Interviewer: The target is an ATP-binding cassette domain-containing protein from Pseudomonadota, and the binder is a nanobody.
Target sequence: MAIEAAPDLESGSRPAASLVLRGLAVGPVGPLDLDVSAGEIVCLSGPSGAGKSRLLRAIADLDPHQGEVGLGDAGQQQMPGHRWRAQVMMLPAESQWWFDTVGEHFPAAPIDGLAALGLDAAAGGWEVARLSSGEKQRLALLRLLARRPQALLLDEPCANLDRKATGWVEALLRSRVRDARLPTLWVSHDPDQIARVADRHLCFDGGRLVVAR
Starting nanobody: QVQLVESGGGSVQAGGSLRLSCAASGQNFFINMVGWFRQAPGKEREGVAALILFENSDYYADSVKGRFTVSLDNAKNTVYLQMNSLKPEDTALYYCAAVIVPKNSTEWRRTTVYWGQGTQVTVSA

A model of the two together, with the target as the first chain:
Amino acid sequence: MAIEAAPDLESGSRPAASLVLRGLAVGPVGPLDLDVSAGEIVCLSGPSGAGKSRLLRAIADLDPHQGEVGLGDAGQQQMPGHRWRAQVMMLPAESQWWFDTVGEHFPAAPIDGLAALGLDAAAGGWEVARLSSGEKQRLALLRLLARRPQALLLDEPCANLDRKATGWVEALLRSRVRDARLPTLWVSHDPDQIARVADRHLCFDGGRLVVAR
Amino acid sequence: QVQLVESGGGSVQAGGSLRLSCAASGQNFFINMVGWFRQAPGKEREGVAALILFENSDYYADSVKGRFTVSLDNAKNTVYLQMNSLKPEDTALYYCAAVIVPKNSTEWRRTTVYWGQGTQVTVSA
């Protein structure tokens, strides 16, 4: 009888769902269909300018596009964009910070996941202006995860990281994707990373996505 | 080129309210992040409130939490700051700022921060 009501930010507690694209077209991309199962990591690769980031932005409902995007029973066009993005979140390659300290960007202290990403337990008190690009990238990931997304769109999440920190991020993401059964699109240019994290690997070819060899 | 134009500033008694607007005009851009900064005389500019669209997050300085609300009307490319229960220490020049990506960019990492000219808010005791 001691079941507590979940907080207002229950989007992360919803049942696991697939991310589904139908006839999705934006800029040089598509039209394309793609199903990303709950808990599945699909890596996307391809040349610069192929539209990888444009695809992620369209799925997050940040840019105009054609076609349909769904997460389980929820359709992107059936709700306002801010409600869609409360469930389907994008981690861009370059993070932005608004306040002076790290902790001001998080919903609660202590920040979950610092040790898993090789960050000092006191990182919440650090000044953003003194962070390295690698520290910013790891903290931006933790900031996004703290919002409890139900689907992940990752744009080169390890681009500014050395090999050791890349390993920490990969391990954390794989664990969180598995545990919360998050459908995940992961843009990467690193074939070794793709081999380590992907359940499937698709590559851009002339506006289409094809199975990578 | 993108221009940001603030309006809605003015003088108000403590406990009063103001609503600031920041209209973004120009062609061929997407907004990634938008928000408000303020600068009081003799002090450094500080962040007040922000919207980060990628993660659907809003952020507020501790000094304004519960009193200020930031919002964006995407159709009008206009950012608002609703300021309630104003205090004399809220007196400052308020700036909107936006992180903007050109629509014709194939690499969204090319971002530019644009600033408005500022609008004065004065709160008398």
Every structure and every change in binding discussed here is computed by a model; none has been measured. Residues are numbered straight along each chain. The first edit is M33->L, in the binder's CDR1, where M33 packs against Q96 and W98 of the target. Might the M33->L variant be expected to bind the target more poorly?

Designer: Yes, poorer binding is expected, so the starting design remains the incumbent. The model gives no reliable placement for L33, so there are no new contacts to read. Both side chains are hydrophobic and similar in size, and the cause stays unclear.

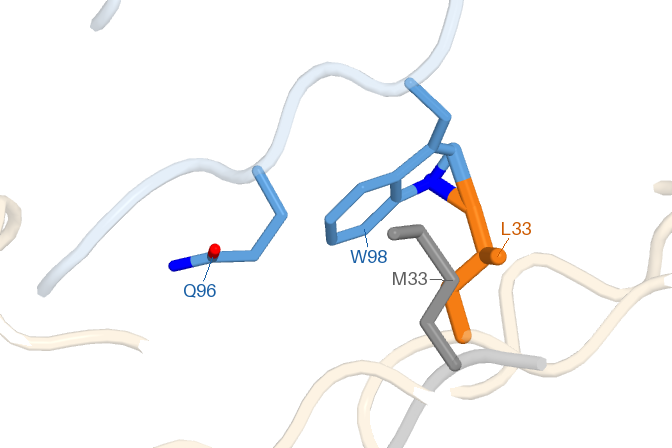
M33->L in close-up, with the old side chain in gray, the new one in orange and target residues Q96 and W98 in blue. Throughout, dashed lines are the polar contacts of just the one model drawn; the text counts only contacts that most of the models share.

Interviewer: Next, F54->V in CDR2. F54 lies against R57, L62, M90 and P92 of the target, and its backbone hydrogen-bonds with the backbone of M90. Is this variant worth pursuing for binding?

Designer: No, it is predicted to bind worse. V54 can't be placed with confidence either. Valine is smaller than phenylalanine and just as unable to hydrogen-bond through its side chain, so it may give up contact surface and offer nothing in return.

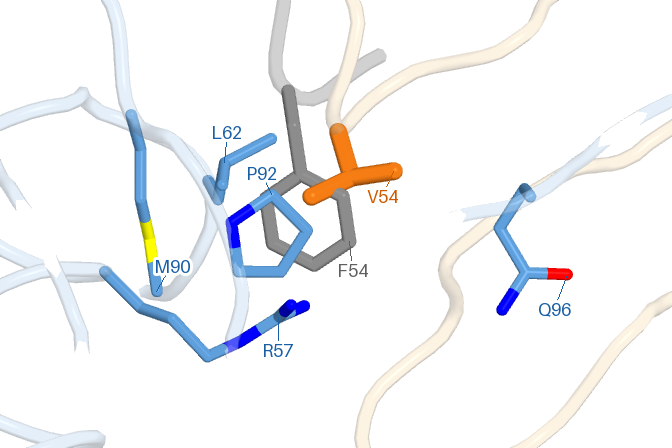
F54->V in close-up, with target residues R57, L62, M90 and P92.

Interviewer: The same position again, now F54->S, with the same old contacts at stake. Would ordering it give me a better binder than I have now?

Designer: Yes, a better binder by prediction, and it becomes the incumbent. S54 keeps the backbone pairing with M90, and its side chain adds a hydrogen bond to M90's backbone. The packing on R57, L62 and P92 goes. Elsewhere, the binder's T111 gains a hydrogen bond to Q96. A small polar side chain seems to suit this spot, which would also fit valine's poor showing.

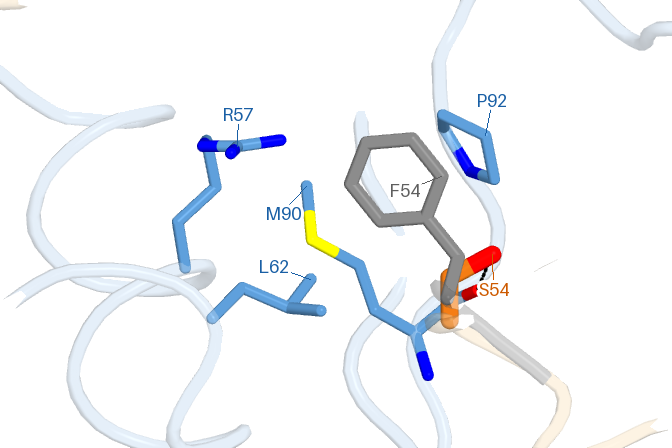
F54->S in close-up, with target residues R57, L62, M90 and P92.

Interviewer: Three edits together: V34->A in CDR1, and V101->T and V113->R in CDR3. V34 only grazes W98 of the target, and the other two touch nothing steadily. Does V34->A/V101->T/V113->R reduce the binder's affinity for the target?

Designer: No, it is predicted to raise it, and by a large margin. All three edits carry forward. R113 now hydrogen-bonds to the backbone of W97 and packs on W98, while the backbone of the binder's W36 gains a hydrogen bond to W98. A34 and T101 make no notable new contact. Arginine can offer both polar and packing contacts, so R113 is a plausible contributor, but the edits were never separated.

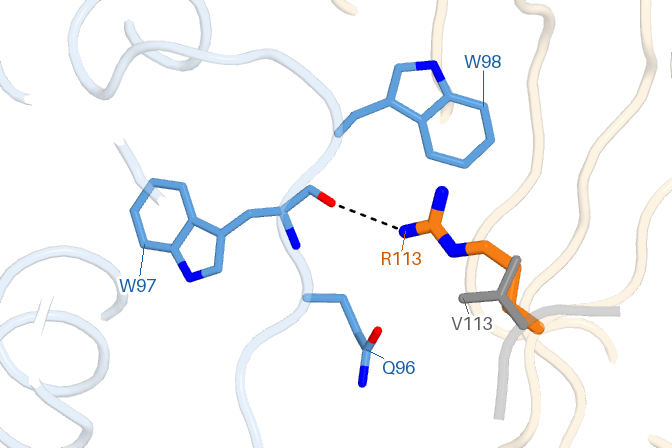
V113->R in close-up, with target residues Q96, W97 and W98.

Interviewer: Now I52->L in CDR2, where I52 just brushes R143 on a target helix. Might this variant be expected to bind more poorly?

Designer: No; it should bind better, and it becomes the incumbent. L52 still only brushes R143. Nearby, S57 gains a hydrogen bond to R147, while Y59 loses one to the backbone of H105 along with its packing on R147. Those changes are mixed and don't clearly explain the gain.

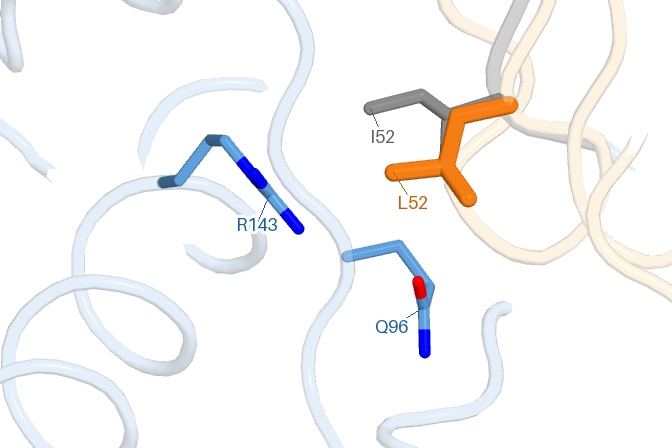
I52->L in close-up, with target residues Q96 and R143.

Interviewer: G35->S in CDR1 is next. G35 has no side chain and only skims W98. Is the variant worth pursuing for binding?

Designer: No, it is predicted to bind far worse. S35 still only skims W98, but the backbones of W36 and A49 lose their hydrogen bonds to W98, and N32 loses its bond to R57. L52 and Y59 now pack on W98, without rescuing the prediction. Even a small added side chain seems to disturb this spot.

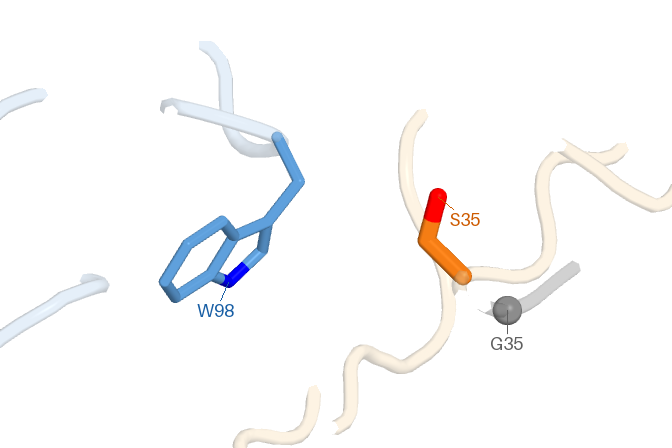
G35->S in close-up, with target residue W98.

Interviewer: L53->Y in CDR2. L53 lightly touches L62 and R85 of the target. Would ordering this edit give me a better binder than the incumbent?

Designer: No, a much worse binder is predicted. Y53 shows the same light touches on L62 and R85, so the contacts don't explain the drop.

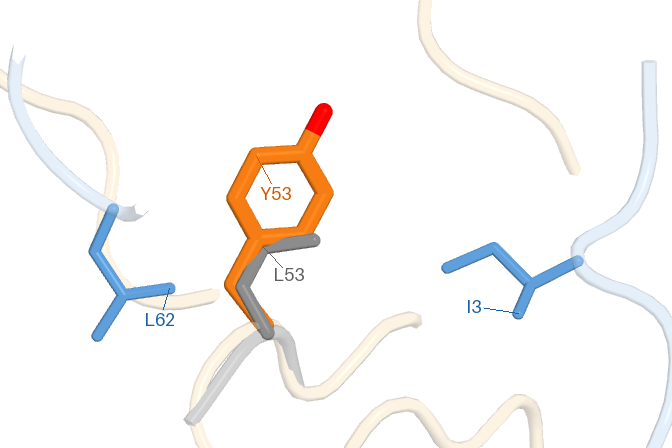
L53->Y in close-up, with target residues I3 and L62.

Interviewer: Another set of three: L51->G and E55->Y in CDR2, with W108->N in CDR3. L51 has no steady target contact, and W108 barely reaches S53. E55 forms a salt bridge with R143 and packs on R143 and L144. Does L51->G/E55->Y/W108->N reduce affinity?

Designer: Yes, it is predicted to reduce it. Y55 keeps a hydrogen bond to R143 and packs on M89, L144 and R147, but the salt bridge is gone. N56 also loses its packing on A86, and T111 its bond to Q96. Trading a negative charge for a neutral ring beside arginine may hurt, though the blame can't be assigned among three edits.

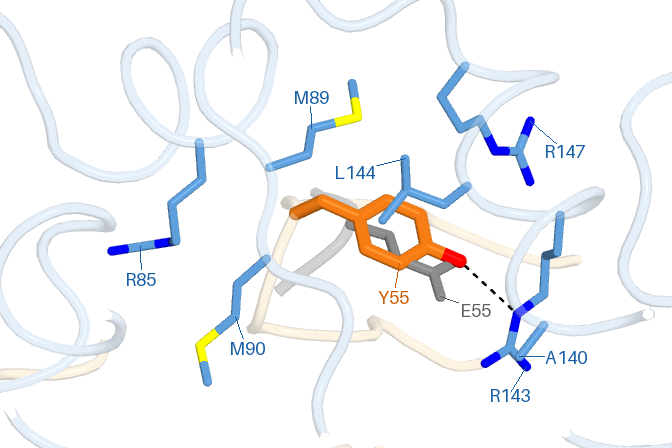
E55->Y in close-up, with target residues M89, R143, L144 and R147.

Interviewer: S57->K, also in CDR2. S57 hydrogen-bonds to R147. Might this variant be expected to bind the target more poorly?

Designer: Yes, far poorer binding is expected. K57 packs on R147 but sets one positive charge near another, and repulsion is a likely cause. The whole pose shifts, S54 loses its side-chain bond and packing at M90, and T111 loses its bond to E94.

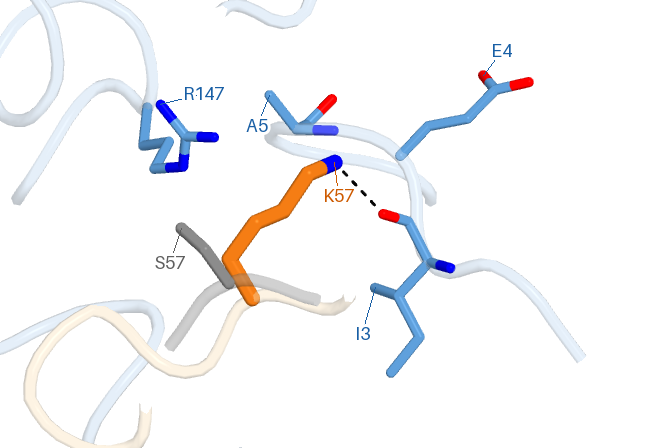
S57->K in close-up, with target residues I3, E4, A5 and R147.

Interviewer: Then L52->D, which puts an acid where leucine brushes R143. Is it worth pursuing for binding?

Designer: No, it is predicted to bind far worse, even though D52 forms a salt bridge with R143. E55 already pairs with that arginine, and it now loses its packing there. S54 also loses its side-chain bond to M90's backbone. The second acid may be crowding an arginine that is already satisfied.

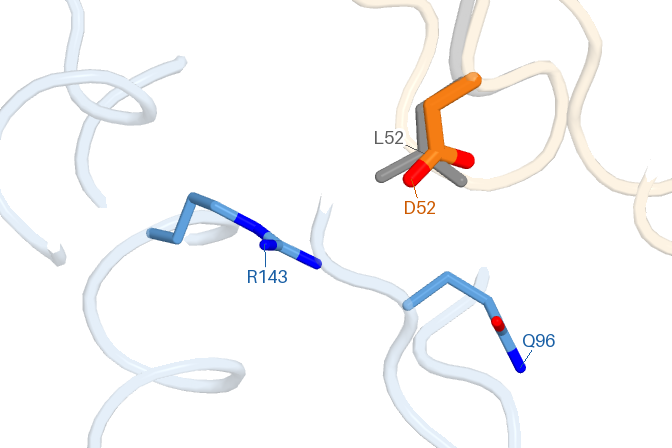
L52->D in close-up, with target residues Q96 and R143.

Interviewer: In CDR3, S105->G. S105 has no steady contact with the target. Would ordering it give me a better binder than I have now?

Designer: No, an equivalent binder is predicted, so the incumbent stays. G105 lightly touches R54. N32 loses its bond to R57, and T111 its bonds to E94 and Q96, yet the prediction hardly moves. Those bonds may count for little here.

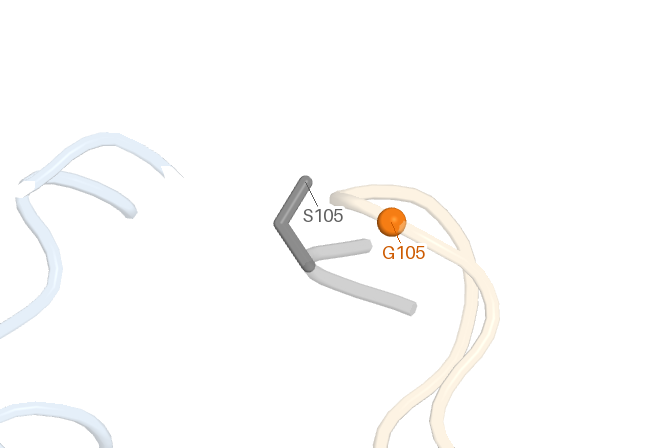
S105->G in close-up, with the old binder laid onto the new pose and no target residue near enough to draw.

Interviewer: Three at once: M33->S in CDR1, L52->I in CDR2 and T106->G in CDR3. M33 packs on Q96 and W98, L52 brushes R143, and T106 touches nothing steadily. Does M33->S/L52->I/T106->G reduce the binder's affinity?

Designer: No, it is predicted to leave it about as it is, and the incumbent stays. S33 still packs on Q96 and W98 and adds a hydrogen bond to W98, and I52 now packs on W98. Against that, the backbones of W36 and A49 lose their bonds to W98. Gains and losses may cancel, but the separate effects are hidden.

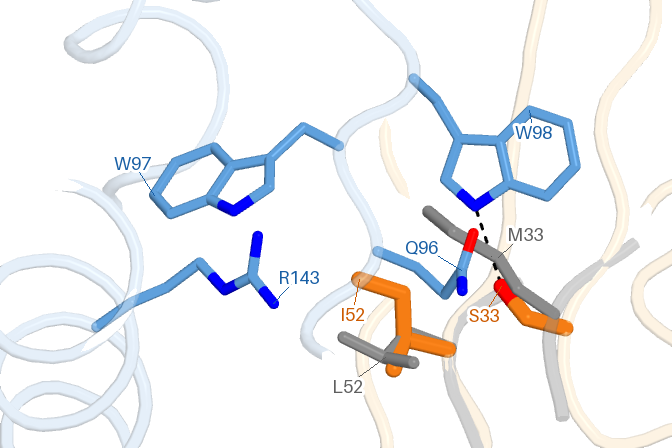
M33->S and L52->I in close-up, with target residues Q96, W97, W98 and R143.

Interviewer: Back to G35, which skims W98, this time as G35->Y. Might the variant be expected to bind more poorly?

Designer: Yes, far poorer binding is expected. Y35 does pack on W98, but F37 loses its own packing there, W36 its backbone bond to W98, and N32 its bond to R57. As with serine, added bulk seems to displace neighbours that were already well placed.

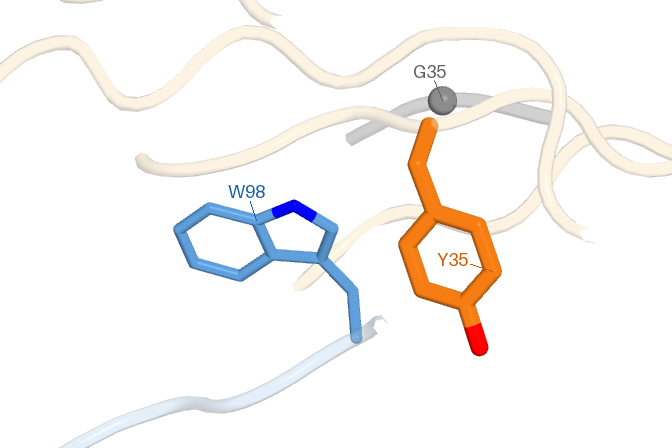
G35->Y in close-up, with target residue W98.

Interviewer: R109->K in CDR3. R109 forms salt bridges with D155 and E156, packs on E156 and hydrogen-bonds to S53, but also sits near the positive K52. Is this variant worth pursuing for binding?

Designer: Not for binding; it's predicted to be about unchanged. K109 only grazes E94, so all those contacts vanish, and N32 loses its bond to R57. Perhaps the nearness of K52 was already offsetting much of what R109 gained from the acids.

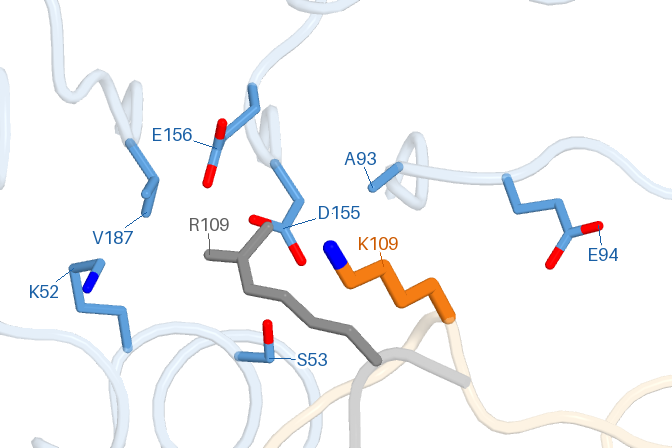
R109->K in close-up, with target residues K52, S53, E94, D155 and E156.

Interviewer: Now G35->V, L53->I and S54->R together. G35 skims W98, L53 lightly touches L62 and R85, and S54 bonds to M90 through both backbone and side chain. Would ordering G35->V/L53->I/S54->R give me a better binder?

Designer: No, a far worse binder is predicted. None of the three new residues can be placed with confidence, so there are no contacts to interpret. Extra bulk at position 35 is one suspect, but the edits can't be told apart.

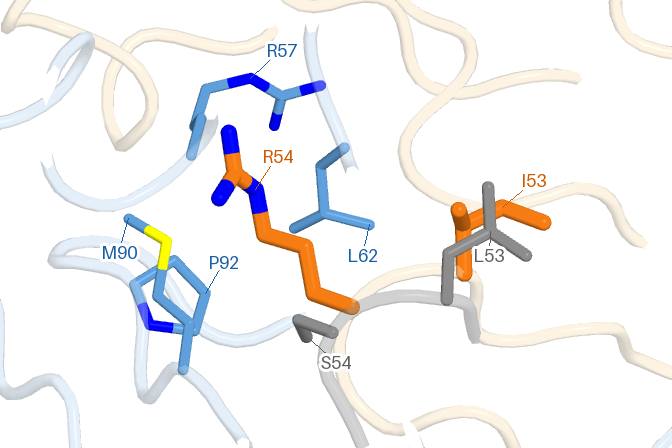
S54->R and L53->I, with the variant laid onto the incumbent's pose near target residues R57, L62, M90 and P92.

Interviewer: And S57->F, at the serine that hydrogen-bonds to R147. Does it reduce the binder's affinity for the target?

Designer: Yes, it is predicted to reduce it greatly. F57 packs on R147 but can't replace the hydrogen bond, and N32 loses its bond to R57. M33 gains packing on W97, and W108 on R57 and P92, without making up the difference. Losing the small polar side chain is a likely factor, as it may be with lysine.

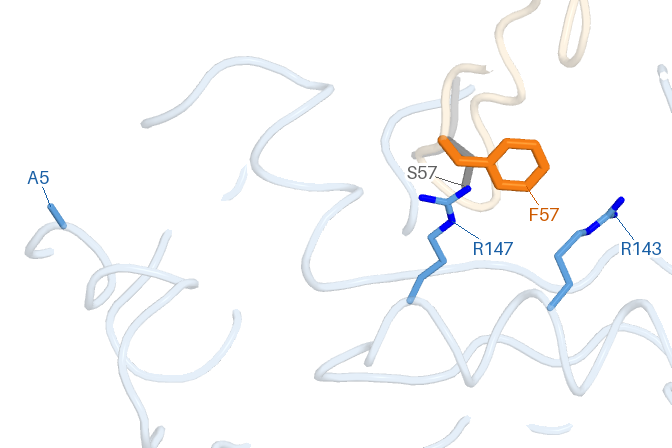
S57->F in close-up, with target residues A5, R143 and R147.

Interviewer: So which design finishes as the overall best?

Designer: The one carrying F54->S, V34->A/V101->T/V113->R and I52->L, predicted to bind far better than the starting nanobody.
Final nanobody: QVQLVESGGGSVQAGGSLRLSCAASGQNFFINMAGWFRQAPGKEREGVAALLLSENSDYYADSVKGRFTVSLDNAKNTVYLQMNSLKPEDTALYYCAAVITPKNSTEWRRTTRYWGQGTQVTVSA

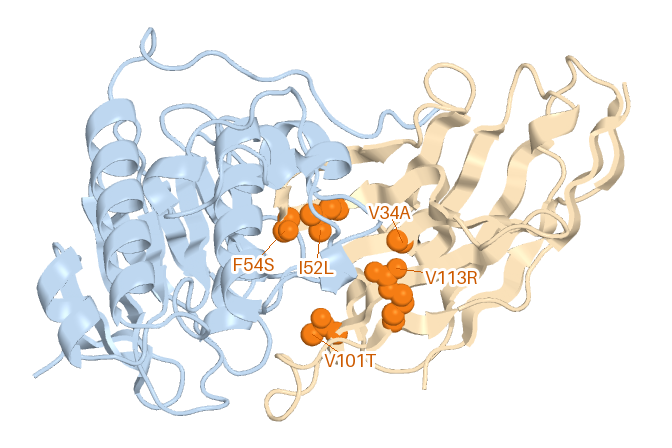
The whole final complex, with the target in pale blue, the binder in pale orange and the side chains changed from the start as orange spheres.

Interviewer: What does this target want from a binder?

Designer: The predictions favor a binder built closely around W98. M33, F37, A50 and A97 pack on it, and the backbones of W36 and A49 hydrogen-bond to it. Keep glycine at 35: serine and tyrosine are both predicted to be far worse there. Keep methionine at 33 rather than leucine; serine is tolerated only in a set of three edits. Arginine at 113 looks useful beside W97 and W98, though it arrived with two other edits.

Near M90, position 54 favors small, polar serine over phenylalanine or valine. Beside the helix carrying R143 and R147, position 55 probably wants its acid, though that was tested only in company. Position 57 wants serine, not lysine or phenylalanine. Position 52 favors leucine over isoleucine, with some doubt because the reversal within a set changed little, and it should not be an acid. Leave L53 rather than tyrosine, for reasons the contacts don't show.

Positions 105 and 109 look more forgiving: glycine and lysine, respectively, are predicted to be about equivalent. The main things to avoid are bulk at 35, positive charge facing R147, and judging an edit by one new contact without checking what its neighbours lose.